# Mutational analysis of a nanobody against signal recognition particle 19 kDa protein

The target is the signal recognition particle 19 kDa protein of Candidatus Bathyarchaeota archaeon.

Target sequence: MKKISKDRYVILYPQYFDSKLSRKMGRRVAKSLAISSPSLAKIKEACEKLGFKTIIESEKAHPRLSNVKSGRLIVLCGDLKKRKLIQEISKMLRGVVG

Starting nanobody, numbered sequentially along the chain: DVQLVESGGGLVQPGGSLRLSCAASGFTFSDYNMGWFRQAPGKEREFIGSIKWDGSKTFYAVSEKGRFTISRDNSKNTLYLQMNSLRPEDTAVYYCAAFGPIRGGTYTRYWGQGTLVTVSS

Backbone model:
Amino acid sequence: MKKISKDRYVILYPQYFDSKLSRKMGRRVAKSLAISSPSLAKIKEACEKLGFKTIIESEKAHPRLSNVKSGRLIVLCGDLKKRKLIQEISKMLRGVVG
Amino acid sequence: DVQLVESGGGLVQPGGSLRLSCAASGFTFSDYNMGWFRQAPGKEREFIGSIKWDGSKTFYAVSEKGRFTISRDNSKNTLYLQMNSLRPEDTAVYYCAAFGPIRGGTYTRYWGQGTLVTVSS
Repeated sequence: MKKISKDRYVILYPQYFDSKLSRKMGRRVAKSLAISSPSLAKIKEACEKLGFKTIIESEKAHPRLSNVKSGRLIVLCGDLKKRKLIQEISKMLRGVVG
Repeated sequence: DVQLVESGGGLVQPGGSLRLSCAASGFTFSDYNMGWFRQAPGKEREFIGSIKWDGSKTFYAVSEKGRFTISRDNSKNTLYLQMNSLRPEDTAVYYCAAFGPIRGGTYTRYWGQGTLVTVSS
């Protein structure tokens, strides 16, 4: 029997965490909590460290929303709100920027 | 009725070692990624490390690399944290966390009740 997943997911773009971008250009955390030019791979790793399942969609990025970087990450986050997830990822990125 | 029960906490001298265990029940353990977190008084809960459902990959906080080792035994539904070279700043309540399931069902996070580790000279 195939279970139909009702997993709540969110879509994350690297711009959300990029200290080089203004909020108008897509940053969604305070500049002091962001990192310079985060790669999709680093965002994915941060999510995995927190135990979230992720799916990369590198080839079908939405340039209008992510003109600085292509690609996006699908994150299965259960009942965690997108804003809280973004905050948790931001903390993890700053802890493992190396 | 998911349960995560940490054990192995206690008082230890600086430089000492401690092994924490987390016994899991109420879910299919091998379908969940697992992690360890800690919280010292007055501080935010801090990531220590995590391990994938099948044990194939581990992640560690940069500050804890080399001192702590995470492992799991899916046959015993148990997650472990080996802590070596303990320091007073490692004093905290240590929490086990489960994240999943990795297939089927609604993705959920579960937390244990915590076990106190005190590192005191």

No experimental data underlie the structures or binding outcomes described here; all are computed predictions.

## CDR1 and CDR3 at target Leu50 and Gly51

The first candidate carries Phe99Ser, which removes a CDR3 ring that rests on target Leu50 and Gly51, where a helix gives way to a loop. Relative to the parent, meaning the best design so far, it is predicted to be a poorer binder. No reliable pose emerges, but serine is probably too small and polar to cover this patch.

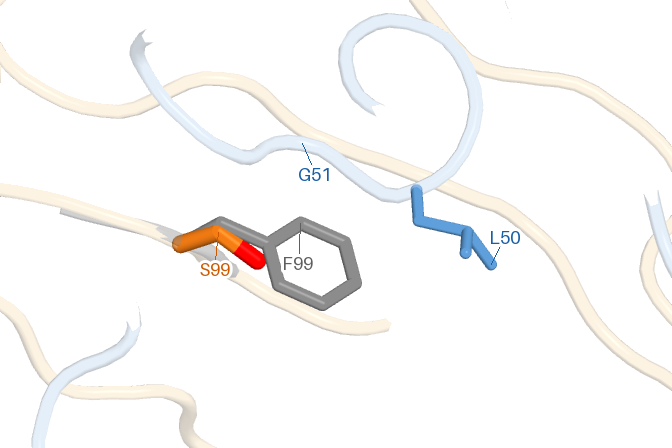
Phe99Ser laid onto the parent's pose, with the old side chain gray, the new one orange and target Leu50 and Gly51 blue. The close-ups each come from a single predicted structure, whose polar contacts are dashed; the text follows the consensus of the predictions, so the two can differ.

Asn33Asp/Phe99Val/Gly104Lys replaces the same ring together with Asn33 of CDR1, which lies against target Gly51 and hydrogen-bonds to its backbone, and Gly104 of CDR3, which has no stable contact. With these mutations in place, the nanobody is expected to bind far worse. It cannot be placed with confidence. A carboxylate near the target backbone or a shortened side chain at 99 could be responsible, although the effects cannot be separated.

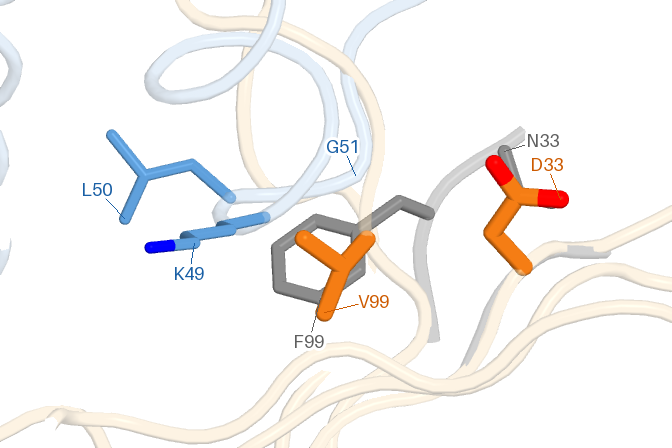
Asn33Asp/Phe99Val laid onto the parent's pose beside target Lys49, Leu50 and Gly51.

## The CDR2 helix contact and the CDR3 loop contacts

Phe59Ile alters a CDR2 residue that lies across Glu45, Glu48 and Lys49 of the target helix. Predicted binding falls sharply, and the model settles on no clear pose. Although these target residues are charged, their methylene groups offer a nonpolar surface, which a flat ring probably covers better than a branched side chain.

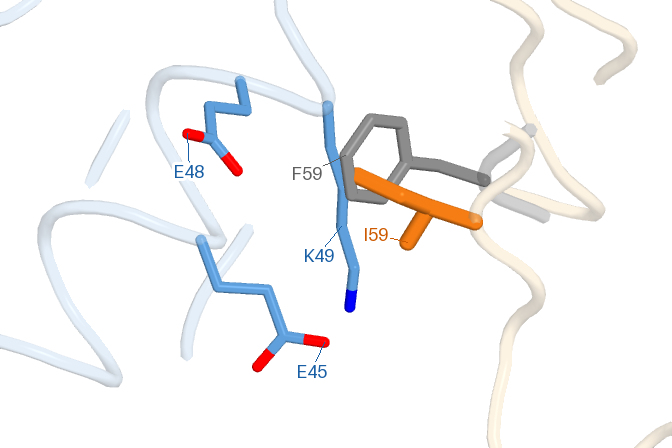
Phe59Ile with target Glu45, Glu48 and Lys49.

Phe59Gln offers a flexible amide to the same three helix residues. Relative to the parent, the candidate is predicted to be a much poorer binder, and its placement is uncertain. Glutamine could in principle hydrogen-bond to the charged groups, but that apparently does not compensate for the missing ring.

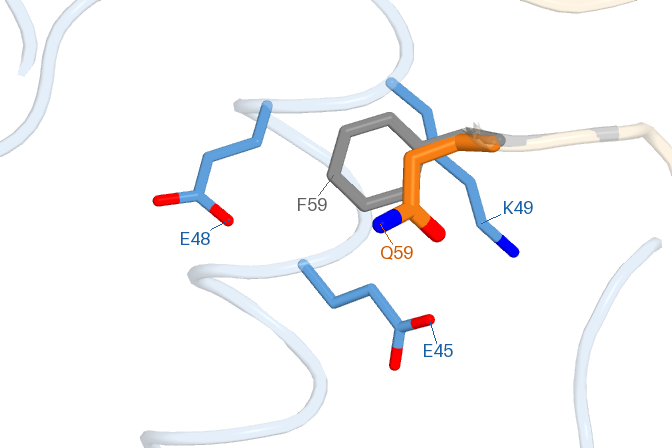
Phe59Gln superimposed on the parent's pose near target Glu45, Glu48 and Lys49.

Thr106Asn changes a CDR3 residue with no persistent target contact. With asparagine in place, the nanobody is expected to bind about as well as before. The new residue only grazes target Gly78 and Asp79, consistent with a peripheral position, and the mutation is not retained.

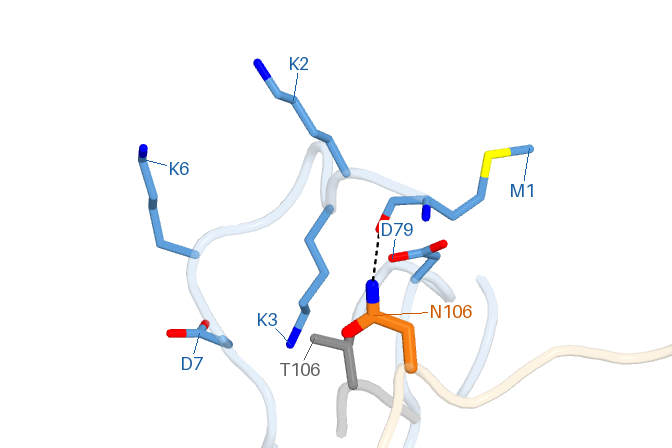
Thr106Asn with nearby target residues, including Lys6, Asp7 and Asp79.

Phe59Tyr adds a hydroxyl to the ring that covers target Glu45, Glu48 and Lys49. Computed binding stays about level. Tyrosine still rests on target Glu48 and Lys49 and gains a hydrogen bond to Glu48, while the Glu45 contact lapses. The ring appears to be what matters, since an exposed hydrogen bond competes with water and often adds little. The parent keeps Phe59.

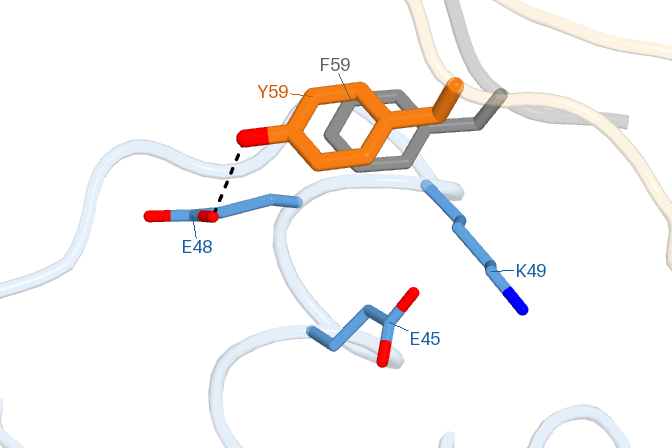
Phe59Tyr beside target Glu45, Glu48 and Lys49.

Tyr107Val shortens a CDR3 residue that sits against Phe52 and Cys77, on separate loops of the target. The mutation is predicted to make a far poorer binder than the parent. No dependable pose is found; valine presumably lacks the reach and area to engage both loops.

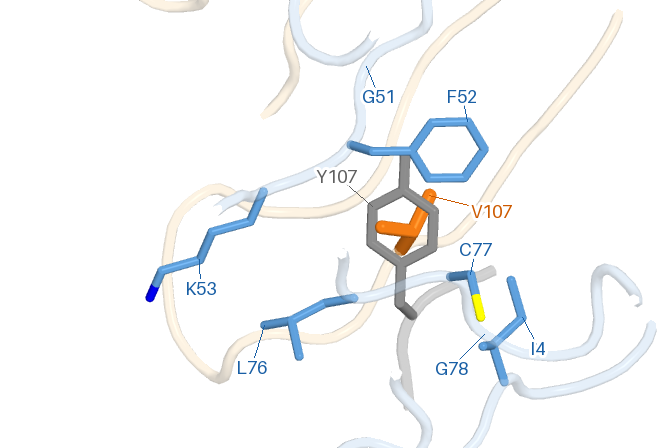
Tyr107Val among target residues including Phe52, Leu76 and Cys77.

Phe59Asn puts a short amide in place of the ring spanning target Glu45, Glu48 and Lys49. With this mutation, the nanobody is expected to bind far worse, and its position on the target is unresolved. Isoleucine, glutamine and asparagine all fare badly where tyrosine is tolerated, which suggests a need for an aromatic face.

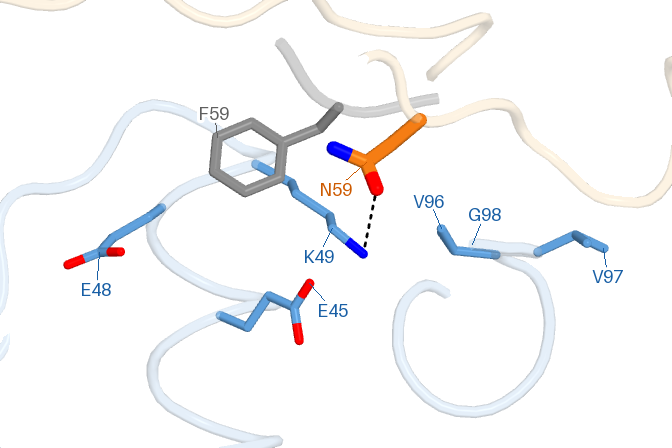
Phe59Asn with target residues including Glu45, Glu48, Lys49 and Val97.

## CDR1, the framework and the target's C-terminal region

Asn33Thr, made in the still unchanged starting design, replaces the CDR1 amide that touches target Gly51 and hydrogen-bonds to its backbone. Predicted binding rises greatly, and this candidate becomes the parent. Thr33 stays against target Gly51 without the hydrogen bond, and new contacts appear elsewhere: binder Phe37 meets target Met92, binder Glu44 meets target Val96, and binder Arg45 meets target Val97. The compact threonine may let this design settle so that its framework reaches the target's C-terminal region, an indirect benefit that could depend on the surrounding sequence.

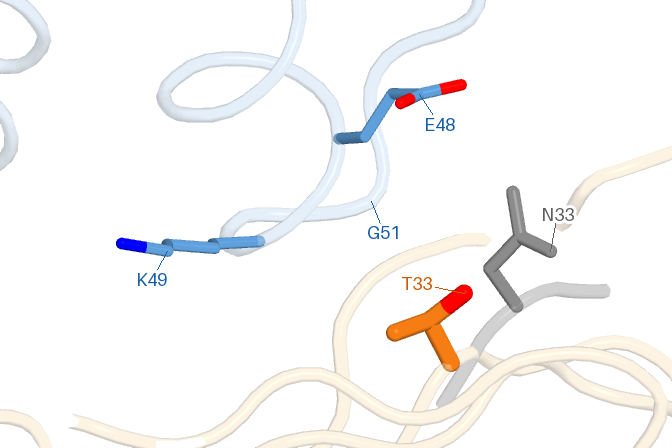
Asn33Thr near target Glu48, Lys49 and Gly51.

## Polar contacts and the CDR3 rim

Phe59Gln/Gly105Ser/Arg109Lys changes the ring on the target helix, a glycine that brushes target Lys6, and an arginine that forms a salt bridge with target Glu88. Relative to the new parent, the candidate is predicted to be a much poorer binder, with no trustworthy pose. Phe59Gln was damaging alone and may suffice as an explanation, so little can be inferred about its companions.

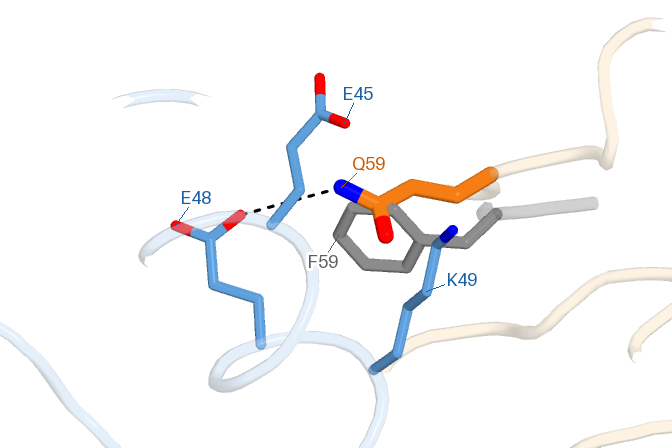
Phe59Gln with target Glu45, Glu48 and Lys49.

Ser50Asp/Phe59Arg/Thr106Tyr replaces that ring along with binder Ser50, which hydrogen-bonds to the backbone of target Lys49, and binder Thr106, which now lies against target Asp79. With all three in place, the nanobody is expected to bind far worse, and the complex is poorly defined. Loss of the ring is again a likely cause. Charged aspartate also cannot donate a hydrogen bond as serine can, though its share of the effect is unknown.

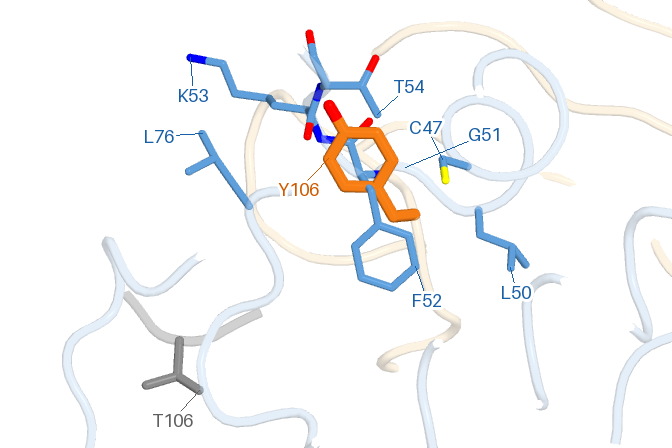
Thr106Tyr laid onto the parent's pose, with target residues including Phe52, Lys53 and Leu76.

Ile102Thr makes a CDR3 residue that skims target Lys53 smaller and more polar. Modelled binding is essentially unchanged. Threonine makes an equally slight contact with target Gly51, so neither side chain seems to bury much surface here. The parent keeps Ile102.

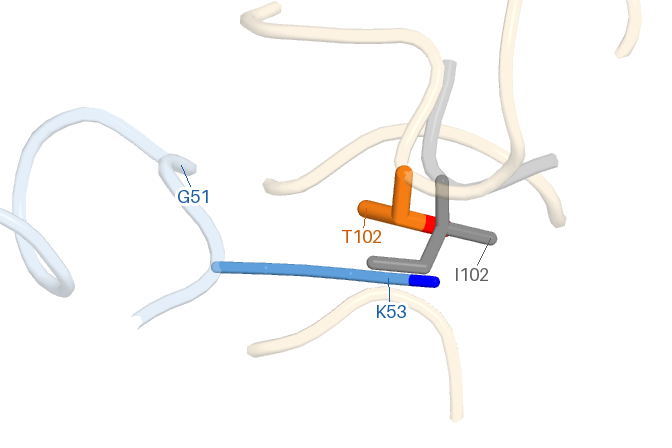
Ile102Thr near target Gly51 and Lys53.

Gly105Glu introduces an acidic side chain where the parent only brushes target Lys6. The result is predicted to be a roughly equivalent binder and is not carried forward. Glutamate makes glancing contacts with target Ile4, Ser5, Arg8, Lys53 and Gly78. It forms no salt bridge despite its basic neighbours and probably remains largely solvated.

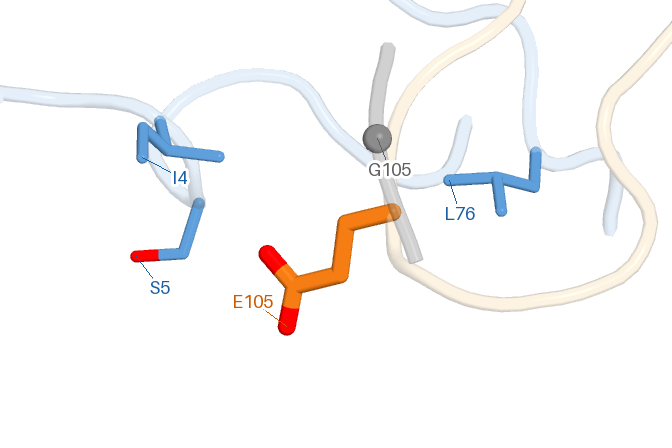
Gly105Glu with the parent laid onto the new pose, showing target Ile4, Ser5 and Leu76.

## CDR2 and CDR3 around target Leu50 and Asp79

Ser50Lys/Phe99Gln/Tyr107Phe alters residues gathered at the end of the target helix. In the parent, Ser50 hydrogen-bonds to the backbone of target Lys49, Phe99 touches target Leu50, and Tyr107 hydrogen-bonds to that leucine's backbone while resting on target Phe52. With these mutations, the nanobody is expected to bind far worse, and no convincing pose results. The set removes both hydroxyls and a hydrophobic side chain while adding a bulky charge, and any of these changes could contribute.

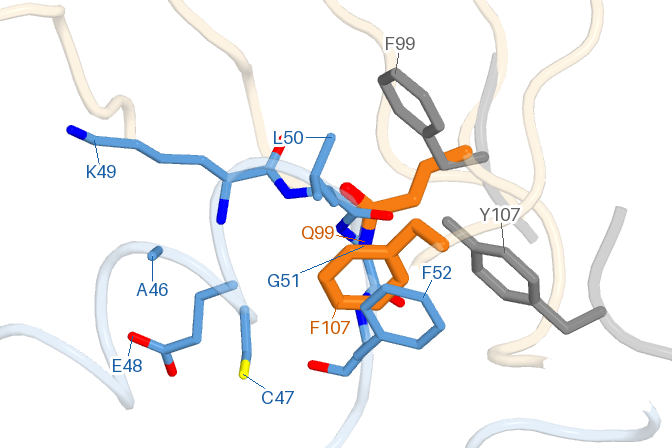
Phe99Gln/Tyr107Phe laid onto the parent's pose, with target Ala46 through Phe52.

Lys57Asn/Phe99Leu/Ile102Asp replaces a CDR2 lysine salt-bridged to target Glu48, the ring on target Leu50, and the isoleucine that skims target Lys53. Predicted binding drops steeply. Asn57 has no lasting contact, whereas Leu99 still meets target Leu50 and Asp102 only grazes target Lys53. The pose shifts, separating binder Phe37 from target Met92 and Val97, and binder Glu44 from target Val96. The lost salt bridge may have helped orient the nanobody, but the new charge at 102 could also be involved.

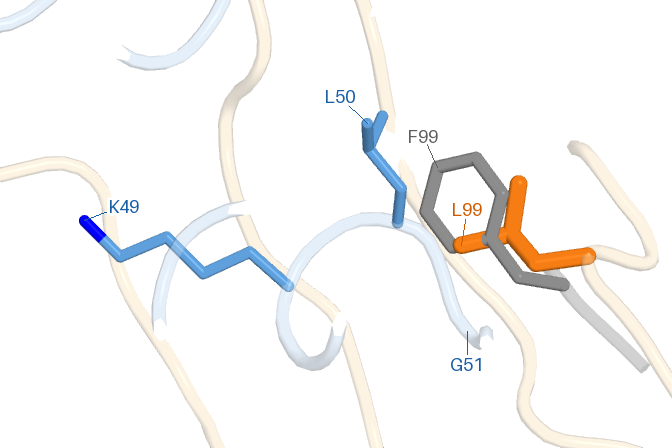
Phe99Leu beside target Lys49, Leu50 and Gly51.

Phe99Leu/Arg103Ser/Thr106Arg makes the same exchange against target Leu50, now with mutations at binder Arg103, which has no stable contact, and binder Thr106, which rests on target Asp79. Relative to the parent, the candidate is predicted to be a better binder, and all three mutations are carried forward. Leu99 keeps the contact with target Leu50, and Arg106 lies against target Asp79 without a modelled salt bridge.

Elsewhere, binder Ile102 reaches target Cys77, and binder Gly105 and Tyr107 gain backbone hydrogen bonds with target Asp79, although binder Phe37 loses target Met92. Closer seating of CDR3 along this target loop probably explains the gain, which cannot be assigned to any single mutation. Leucine is evidently acceptable at 99 in this setting.

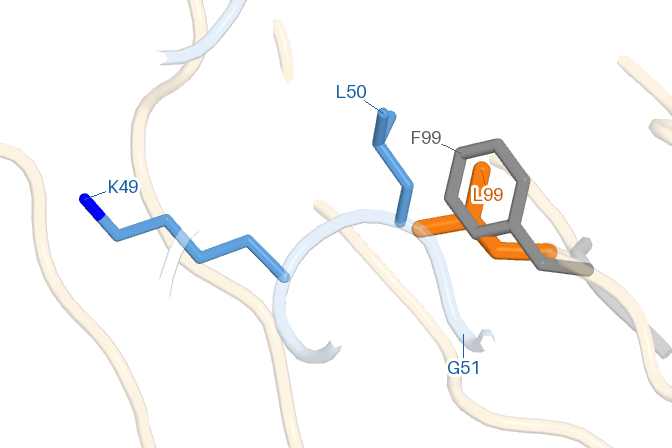
Phe99Leu with target Lys49, Leu50 and Gly51.

Thr33Asn/Ile102Thr/Gly104Ser restores the original residue against target Gly51, replaces the isoleucine now touching target Cys77, and adds a side chain to a glycine with no regular partner. With this set in place, the nanobody is expected to bind about equally well, and the parent is retained. Asn33 recovers its hydrogen bond to the backbone of target Gly51, Thr102 makes no consistent contact, and Ser104 brushes target Lys6.

Binder Pro101 also gains a contact with target Phe52, while the binder loses the Lys57 salt bridge, the Phe59 contact with target Glu45, and the Tyr107 hydrogen bond to target Leu50. Gains and losses may offset one another, and the result suggests that the advantage of Thr33 depends on its context.

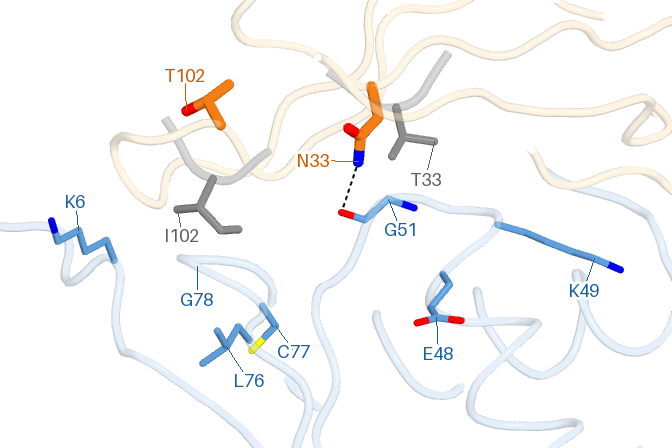
Thr33Asn/Ile102Thr with target residues including Lys6, Gly51 and Cys77.

Thr108Val exchanges a hydroxyl for a methyl group at a CDR3 position with no sustained target contact. Predicted binding falls sharply, no reliable pose remains, and the mutation is discarded. The contacts do not explain this result, though the hydroxyl might support the shape of CDR3.

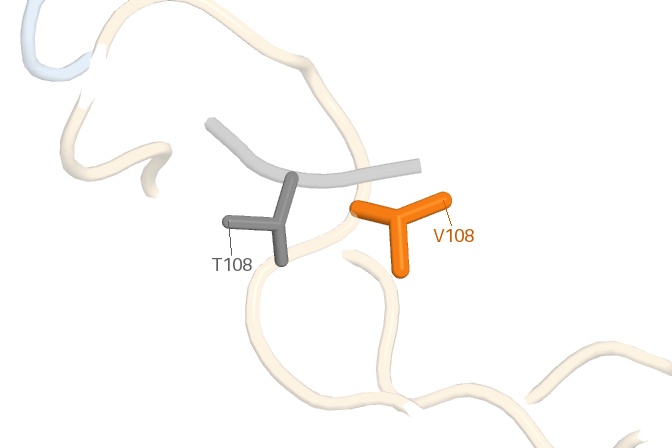
Thr108Val, with no target residue close enough to be drawn.

## The assembled interface

The best design overall carries Asn33Thr/Phe99Leu/Arg103Ser/Thr106Arg. It is predicted to bind far better than the starting nanobody, and its interface is modelled with confidence.

Final sequence: DVQLVESGGGLVQPGGSLRLSCAASGFTFSDYTMGWFRQAPGKEREFIGSIKWDGSKTFYAVSEKGRFTISRDNSKNTLYLQMNSLRPEDTAVYYCAALGPISGGRYTRYWGQGTLVTVSS

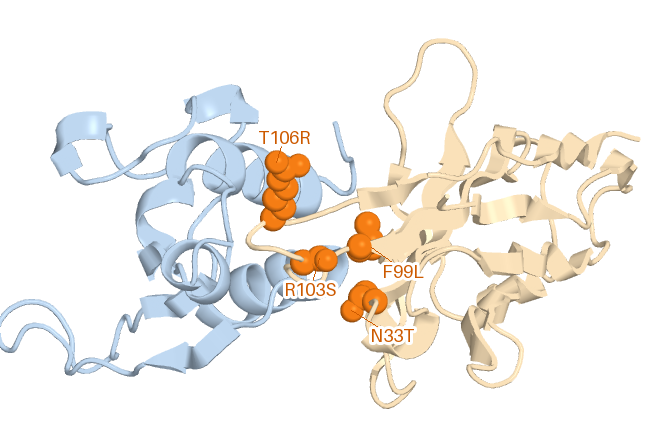
The final complex, with the target pale blue, the binder pale orange and the side chains that differ from the start shown as orange spheres.

The predictions favor a binder that grips the target from Glu45 to Phe52. The clearest preferences are an aromatic ring at binder position 59, lying across the helix, and a large side chain at 107, where tyrosine meets target Phe52 and the Leu50 backbone. Binder position 99 suits a sizeable hydrophobic residue, either phenylalanine or leucine. Threonine is favored at 33, although asparagine is accommodated alongside other CDR3 changes. Binder Ser50, Lys57 and Arg109 supply a hydrogen bond and salt bridges that seem worth preserving, though they are varied only in combination.

The favored designs also extend the interface. Binder Ile102 and residues 105 to 107 engage target Cys77 and Asp79, while framework residues Phe37, Glu44, Arg45, Phe47 and Trp111 hold the target from Met92 to Val97. Single polar substitutions at binder positions 102, 105 and 106 change predicted binding little where those residues lie at the rim. The predictions argue against a nonaromatic residue at 59, a small polar one at 99, and valine at either 107 or 108, even though Thr108 has no steady contact with the target.